Designing an antibody Fv against amicyanin

Target, amicyanin from Alphaproteobacteria: MLSSAITAPVTAADSSQITIQSFAFSPQDITVPIGTTVTWTNRDQEIHQVVSATKTFRSAALDTGDAFSYAFTAAGTFQYTCTLHPHMTGTVHVVAKP

Starting Fv (each chain numbered sequentially; H: marks heavy-chain residues, L: light-chain residues, and target residues have no prefix): VH: QVQLQQSGAELSKPGASVKMSCKASGYDFTSAYMHWIKQRPGQGLEWIGYIQPVINKIEYNQNFKDKATLTADKSSSTAYMELSSLTSEDSAVYYCARGFGTKDYWGQGTTLTVSS VL: DIQLTQSPSSLAVSAGDNVTMSCKSSQSLFLEEIDIIMLAWYQQKPGQSPKLLIYWASKRASGVPDRFTGSGSGTDFTLTISRVQVEDLAIYYCHQQYSGPTFGGGTKLEIK

Folding the sequences together gives this model.
Amino acid sequence: MLSSAITAPVTAADSSQITIQSFAFSPQDITVPIGTTVTWTNRDQEIHQVVSATKTFRSAALDTGDAFSYAFTAAGTFQYTCTLHPHMTGTVHVVAKP
Amino acid sequence: QVQLQQSGAELSKPGASVKMSCKASGYDFTSAYMHWIKQRPGQGLEWIGYIQPVINKIEYNQNFKDKATLTADKSSSTAYMELSSLTSEDSAVYYCARGFGTKDYWGQGTTLTVSS
Amino acid sequence: DIQLTQSPSSLAVSAGDNVTMSCKSSQSLFLEEIDIIMLAWYQQKPGQSPKLLIYWASKRASGVPDRFTGSGSGTDFTLTISRVQVEDLAIYYCHQQYSGPTFGGGTKLEIK
Repeated sequence: MLSSAITAPVTAADSSQITIQSFAFSPQDITVPIGTTVTWTNRDQEIHQVVSATKTFRSAALDTGDAFSYAFTAAGTFQYTCTLHPHMTGTVHVVAKP
Repeated sequence: QVQLQQSGAELSKPGASVKMSCKASGYDFTSAYMHWIKQRPGQGLEWIGYIQPVINKIEYNQNFKDKATLTADKSSSTAYMELSSLTSEDSAVYYCARGFGTKDYWGQGTTLTVSS
Repeated sequence: DIQLTQSPSSLAVSAGDNVTMSCKSSQSLFLEEIDIIMLAWYQQKPGQSPKLLIYWASKRASGVPDRFTGSGSGTDFTLTISRVQVEDLAIYYCHQQYSGPTFGGGTKLEIK
């Protein structure tokens, strides 16, 4: 059986959602087209933060129910984490529109 | 509603061990730390440590590293603390707490009495 | 270890008075990564578990009356209780979660 291409699912909308729950980003990896706004919502009972490895985006502290949004205007791979919990990691793959 | 229900009072002898429990309900047990706090009669609050139940990550106050052992059972949403080599200095009320952020919930406390 | 020193250790006032108590930290509690001051105030009434009053130095927890005010930055923090009421009889603790959570020694408030 041939392996599928190693791409995360491409979300077709101009917005996409990531949930912060149980000290994890869900989905952990997403693929979105240029122009997509990604929204992280904290469902944990602890504060978290979303910050990219390159500091391209950085949220304030996110309490329970708080959200952070960032519009991706350039293609690339954006790794991010919670500074308070360094093992919490995720990736946004931003691709050109077809 | 969030509730932390702690196990009942303990009477123990010096040198023994005791294990107490803290059952959580009303929230996702893996969404928060669980802290343990000691309060001796007429004294202030001492942080013992926390457990992060989702990955069993534990951090202890240095003064309690050789005294307390924290565990958690995700399937029953219950945190445990075992105190070893008991002395009279361990006689106290012990609290579990979900909090130290913007909201807090405390158990009712478990009273431990260590007497010969 | 971050030490929190509270003063005074106790005070007695009449209902209606304003009171101020101090908490001093051995180091800054400002966590730059998230722009938050990791200092909280707890109230413990006789026979009860502690209850959060103030988080992030100055934010009131849900249901806390506006007569409770936290202030300060860096290492020096205050809790002010305006128009003290009989039910405010308690021990007040400051608490930090910057590194290795610790509590202050407490300030006991008595109402004459």

All structures and binding outcomes here are computed predictions, with no experimental measurement behind them.

1. The swaps L:E33S and L:I36L are together predicted to be beneficial relative to the starting Fv. L:Ser33 keeps the hydrogen bonds that L:Glu33 makes to Gln49 and Arg58, which come from its backbone, but loses side-chain contact with Thr83. L:Leu36 lies against Ala61, as the isoleucine does. These contacts do not explain the gain, and neither swap can be credited alone. This mutant becomes the parent, the best design so far and the basis for further swaps.

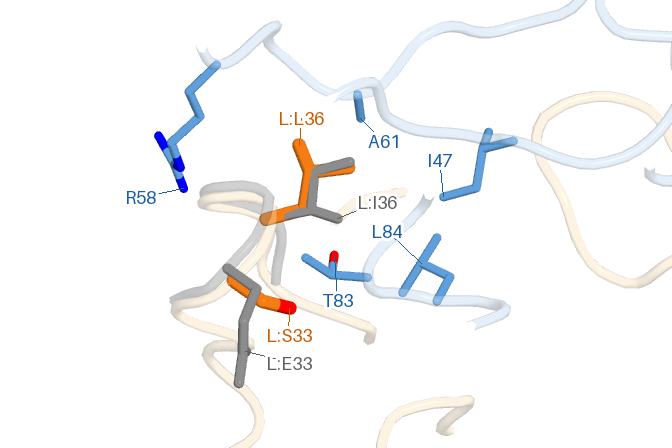
L:E33S and L:I36L near Arg58, Ala61 and Thr83, with old side chains in gray, new ones in orange and target residues in blue. These views use one predicted model apiece and draw its polar contacts as dashes; some don't hold up in repeat predictions, and the text doesn't count them.

2. L:L31R is predicted to be neutral. L:Leu31 only grazes Leu84, whereas the longer arginine rests against it. The fuller contact brings no evident benefit, perhaps because a charged residue is an indifferent partner for leucine. The parent is unchanged.

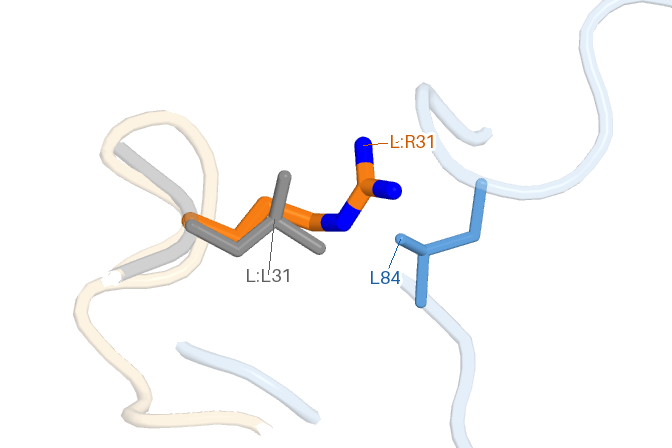
L:L31R beside target Leu84.

3. Pairing H:Y33K with H:V54A leaves predicted binding about the same. Like the tyrosine, H:Lys33 contacts Phe23 and Glu46 and bonds to Glu46 through its backbone, but the hydrogen bond to His85 is gone. A positive charge near Glu46 may compensate. H:Ala54 retains the valine's contact with Ser22, while elsewhere H:Thr102 loses its packing against Asp63. The pair is not adopted.

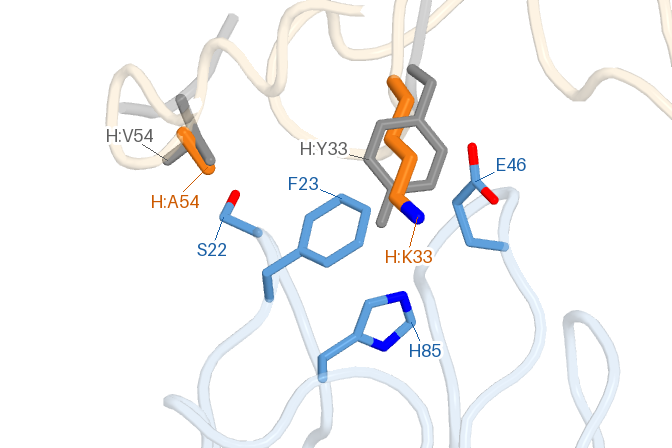
H:Y33K and H:V54A with Ser22, Phe23, Glu46 and His85.

4. H:S31E with L:I34R gives a large predicted loss. In the parent, H:Ser31 sits against Asp44 and forms a backbone-to-backbone hydrogen bond with Gln45, while L:Ile34 contacts Gln49 and Leu84. The mutant cannot be placed reliably on the target, so its contacts are unknown. Glutamate near Asp44 and arginine near Arg58 could each meet charge repulsion. Both swaps are dropped.

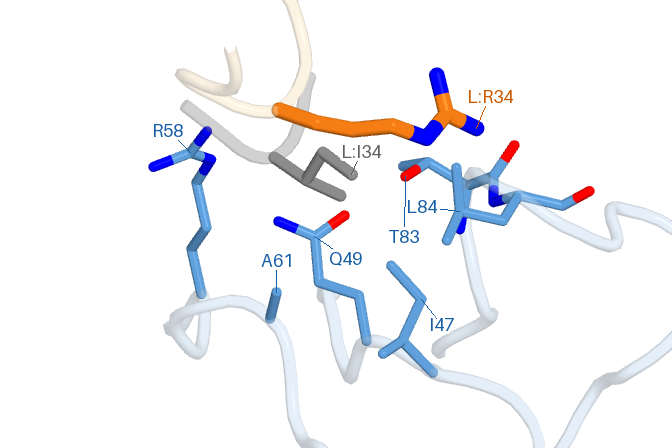
L:I34R laid onto the parent's pose, near Gln49, Arg58 and Leu84.

5. On its own, H:S31F is computed to be strongly unfavorable. No dependable binding geometry emerges. Since H:Ser31 lies against Asp44 and close enough to Gln45 for their backbones to bond, a phenyl ring probably has too little room there. The parent keeps its serine.

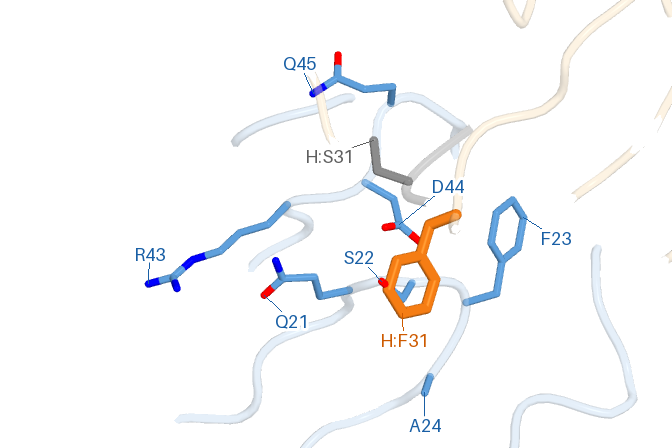
H:S31F laid onto the parent's pose, among Ser22, Phe23, Asp44 and Gln45.

6. The mutant carrying H:A32H, H:V54F and H:G99H is much less likely to bind, by the model. In the parent, H:Ala32 contacts Glu46, H:Gly99 just brushes it, and H:Val54 meets Ser22. The new contacts cannot be read because the mutant's placement is uncertain. All three swaps add a ring, which suggests crowding without showing where. None is kept.

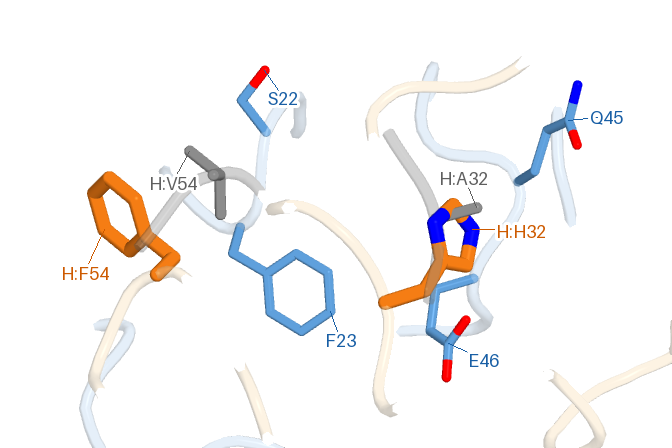
H:A32H and H:V54F with Ser22, Phe23, Gln45 and Glu46.

7. H:Q52N plus H:K103R makes no appreciable difference to predicted binding. The shorter amide of H:Asn52 still reaches Phe23. H:Lys103 has no steady target contact, and the arginine only skims Gln45 and Thr64. Both swaps preserve the side chain's chemistry, which may be why little changes. The parent stands.

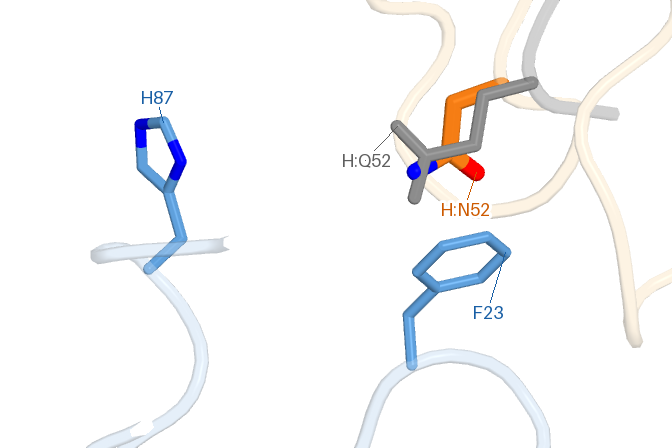
H:Q52N near Phe23 and His87.

8. Combining H:Y33K, H:Q52N and L:P101S is predicted to stabilize the complex. H:Lys33 gives up the tyrosine's bond to His85 but keeps its contacts with Phe23 and Glu46, including the backbone hydrogen bond. H:Asn52 stays against Phe23, and H:Ser31 gains packing against Gln45. Neither proline nor serine at L:101 steadily touches the target, so any effect there is presumably indirect. Each heavy-chain swap has already appeared in a neutral mutant, so the gain could come from their combination or from L:P101S. All three enter the new parent.

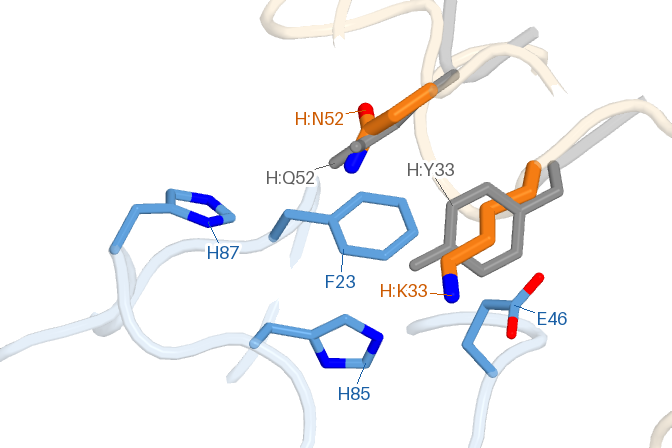
H:Y33K and H:Q52N with Phe23, Glu46, His85 and His87.

9. H:D28T is computed to be neutral. H:Asp28 makes only glancing contact with Gln21 and Ser22, and the threonine only with Ser22. The charge at this edge of the interface seems to matter little, and the swap is not carried forward.

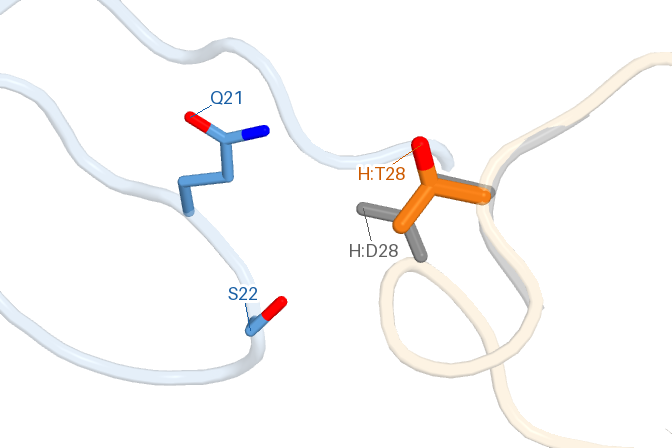
H:D28T beside Gln21 and Ser22.

10. With L:D35E, the model predicts neither gain nor loss. Aspartate and glutamate both form a salt bridge with Arg58, whose flexible side chain can probably adjust to the extra methylene. The parent retains L:Asp35.

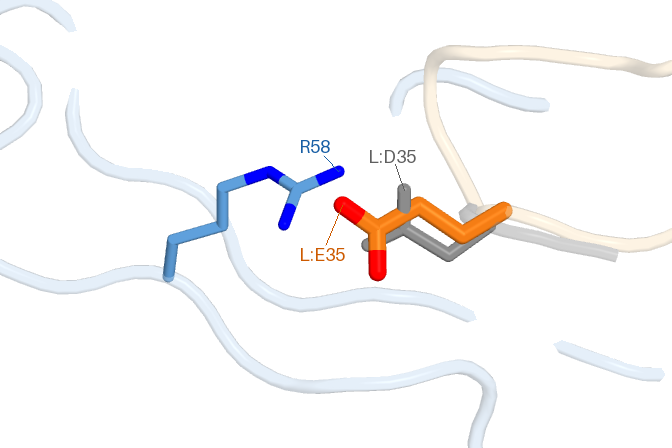
L:D35E and target Arg58.

11. Together, H:S31V, H:A32Y and L:L36F are predicted to be severely deleterious. In the parent, H:Ser31 fits against Asp44 and Gln45, H:Ala32 against Glu46, and L:Leu36 against Ala61. The mutant has no trustworthy modelled arrangement to compare. As in mutant 6, a ring replaces H:Ala32, making crowding there a reasonable suspicion, although the other swaps also add bulk. The set is discarded.

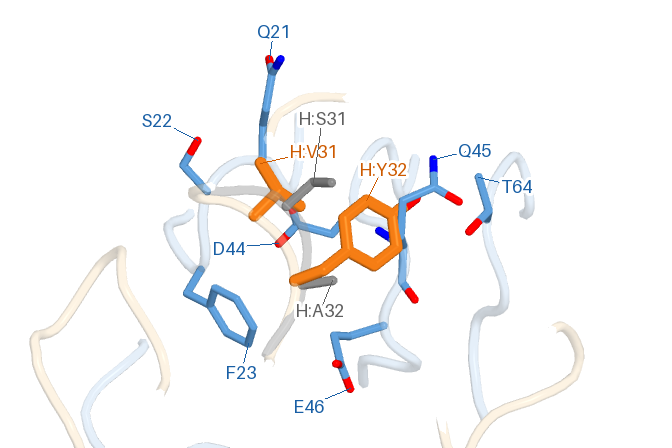
H:S31V and H:A32Y laid onto the parent's pose, near Asp44, Gln45 and Glu46.

12. H:S31T is about as likely to bind as the parent, by the model. Threonine preserves the Asp44 contact and the backbone bond to Gln45, though it loses the serine's packing against Gln45. Set beside H:S31F, this suggests room for an added methyl group but not a ring. Serine stays.

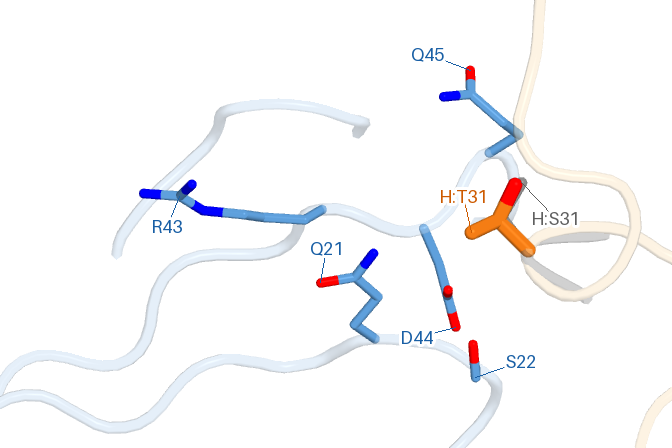
H:S31T with Ser22, Asp44 and Gln45.

13. H:V54A alone yields a predicted gain. Valine and alanine both contact Ser22 and Phe23, so the contacts offer no direct explanation. The smaller side chain may let the loop settle more comfortably. The same swap is part of neutral mutant 3, so its benefit may depend on the surrounding sequence. This mutant becomes the parent.

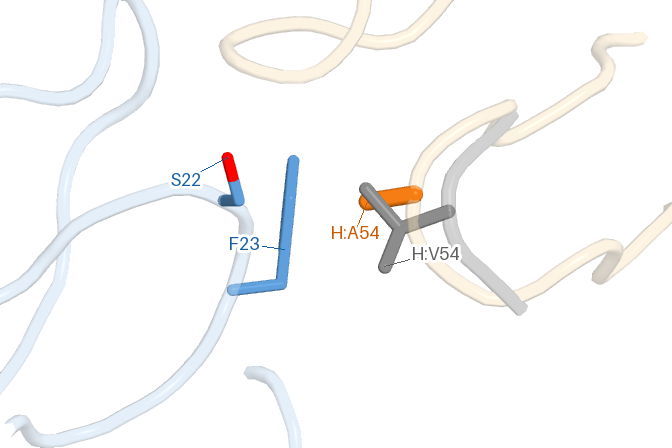
H:V54A beside Ser22 and Phe23.

14. H:T30D with L:I34S is computed to be highly unfavorable. H:Thr30 hydrogen-bonds to Ser22, whereas the aspartate merely brushes Ser22, Phe23 and the like-charged Asp44. L:Ser34 still touches Leu84 but trades the isoleucine's packing against Gln49 for a backbone hydrogen bond. Elsewhere, H:Tyr27 gains contact with Gln45, H:Thr102 with Ile47, and the H:Ser31 backbone bonds to that of Glu46. Meanwhile, H:Ala54 loses Phe23, L:Ser33 its bond to Gln49, and L:Asp35 its salt bridge with Arg58. The new contacts apparently fail to repay these losses. Either swap could be responsible, and neither is kept.

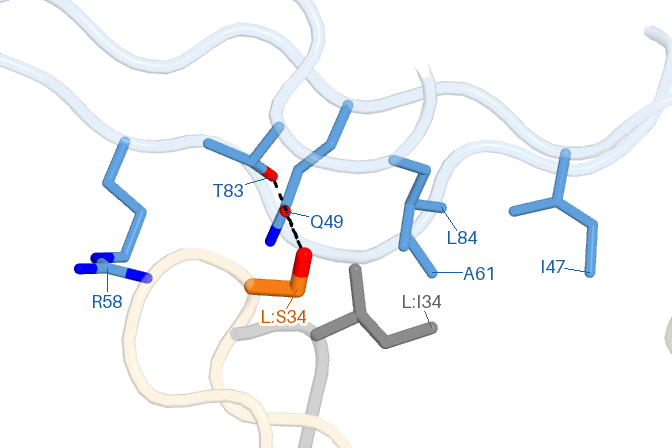
L:I34S among Ile47, Gln49, Arg58 and Leu84.

15. The predicted effect of L:E32D is negligible. Both residues hydrogen-bond to Arg58 through the backbone, which probably explains why side-chain length matters little. L:Glu32 remains.

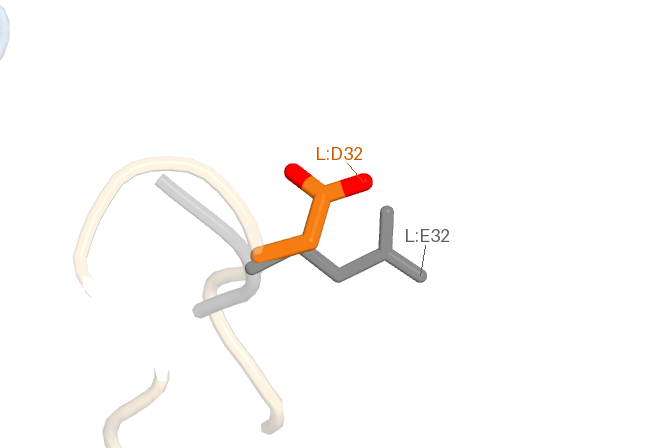
L:E32D, with no target residue close enough to be drawn.

16. H:K33Y, H:N52L and L:S33E are jointly predicted to be neutral. H:Tyr33 recovers the His85 hydrogen bond while holding Phe23 and Glu46, and H:Leu52 takes over the asparagine's contact with Phe23. L:Glu33 keeps the backbone bonds to Gln49 and Arg58 but lacks the Thr83 contact that serine makes in this parent. That reverses the pattern in mutant 1, so the Thr83 contact does not seem tied to either side chain. The parent is retained.

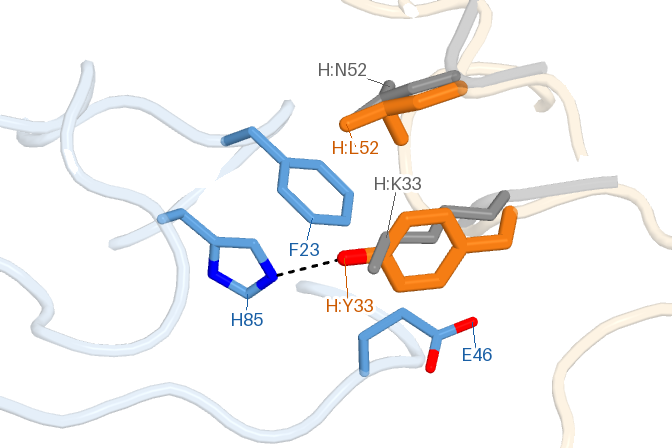
H:K33Y and H:N52L with Phe23, Glu46 and His85.

17. H:A54N is predicted to destabilize the complex greatly. The asparagine still contacts Ser22 and adds a hydrogen bond to its backbone, but loses the alanine's contact with Phe23. A small nonpolar group probably suits this spot beside an aromatic ring better than an amide that must shed water. The swap is rejected.

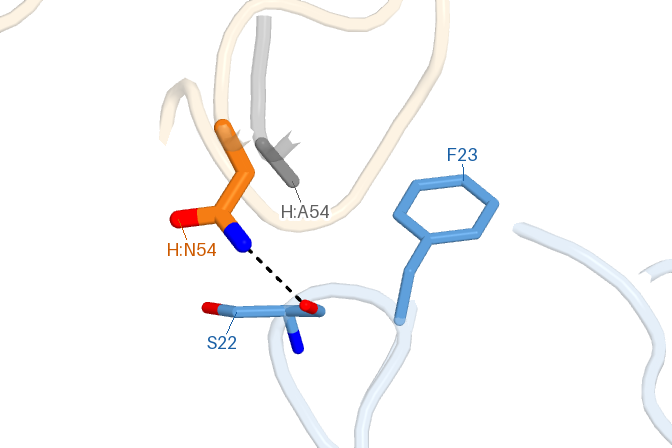
H:A54N beside Ser22 and Phe23.

The best design overall is mutant 13, which carries H:Y33K, H:Q52N, H:V54A, L:E33S, L:I36L and L:P101S. It shows a large predicted gain over the starting Fv, and its interface is modelled with confidence.

Final Fv: VH: QVQLQQSGAELSKPGASVKMSCKASGYDFTSAKMHWIKQRPGQGLEWIGYINPAINKIEYNQNFKDKATLTADKSSSTAYMELSSLTSEDSAVYYCARGFGTKDYWGQGTTLTVSS VL: DIQLTQSPSSLAVSAGDNVTMSCKSSQSLFLESIDLIMLAWYQQKPGQSPKLLIYWASKRASGVPDRFTGSGSGTDFTLTISRVQVEDLAIYYCHQQYSGSTFGGGTKLEIK

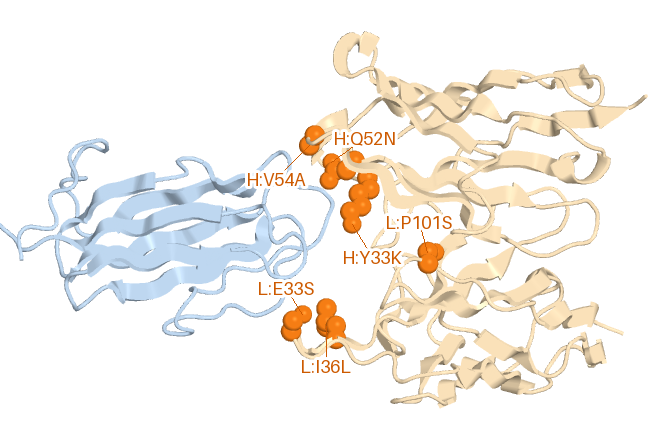
The whole final complex, with amicyanin in pale blue, the Fv in pale orange and side chains that differ from the start as orange spheres.

On the heavy chain, the predictions favor a close fit against the target loops bearing Ser22, Phe23 and Asp44 to Glu46. The clearest preferences are a small hydroxyl-bearing residue at H:31 and alanine at H:54. H:Thr30, bonded to Ser22, and H:Ala32, against Glu46, are worth preserving, though the evidence comes from combined swaps. There is more freedom beside Phe23, where lysine or tyrosine serves at H:33, and asparagine, glutamine or leucine at H:52. H:Arg98 meets Gln45 and H:Thr102 bonds to Asp63, but neither is varied.

On the light chain, the favored design bonds to Arg58 through the backbones of L:32 and L:33, and to Gln49 through the latter, with some latitude in their side chains. Either acidic residue at L:35 pairs with Arg58. Nonpolar contacts come from L:Ile34 at Gln49 and Leu84, L:Leu36 at Ala61, and the unvaried L:Trp56 at Ile47.

The predictions argue directly against phenylalanine at H:31 and asparagine at H:54. With less certainty, they disfavor rings at H:32, H:54, H:99 and L:36, acids at H:30 and H:31, and polar or charged replacements for L:Ile34. Overall, they favor compact side chains where the backbones approach closely, and an added hydrogen bond or contact does not by itself bring a predicted gain.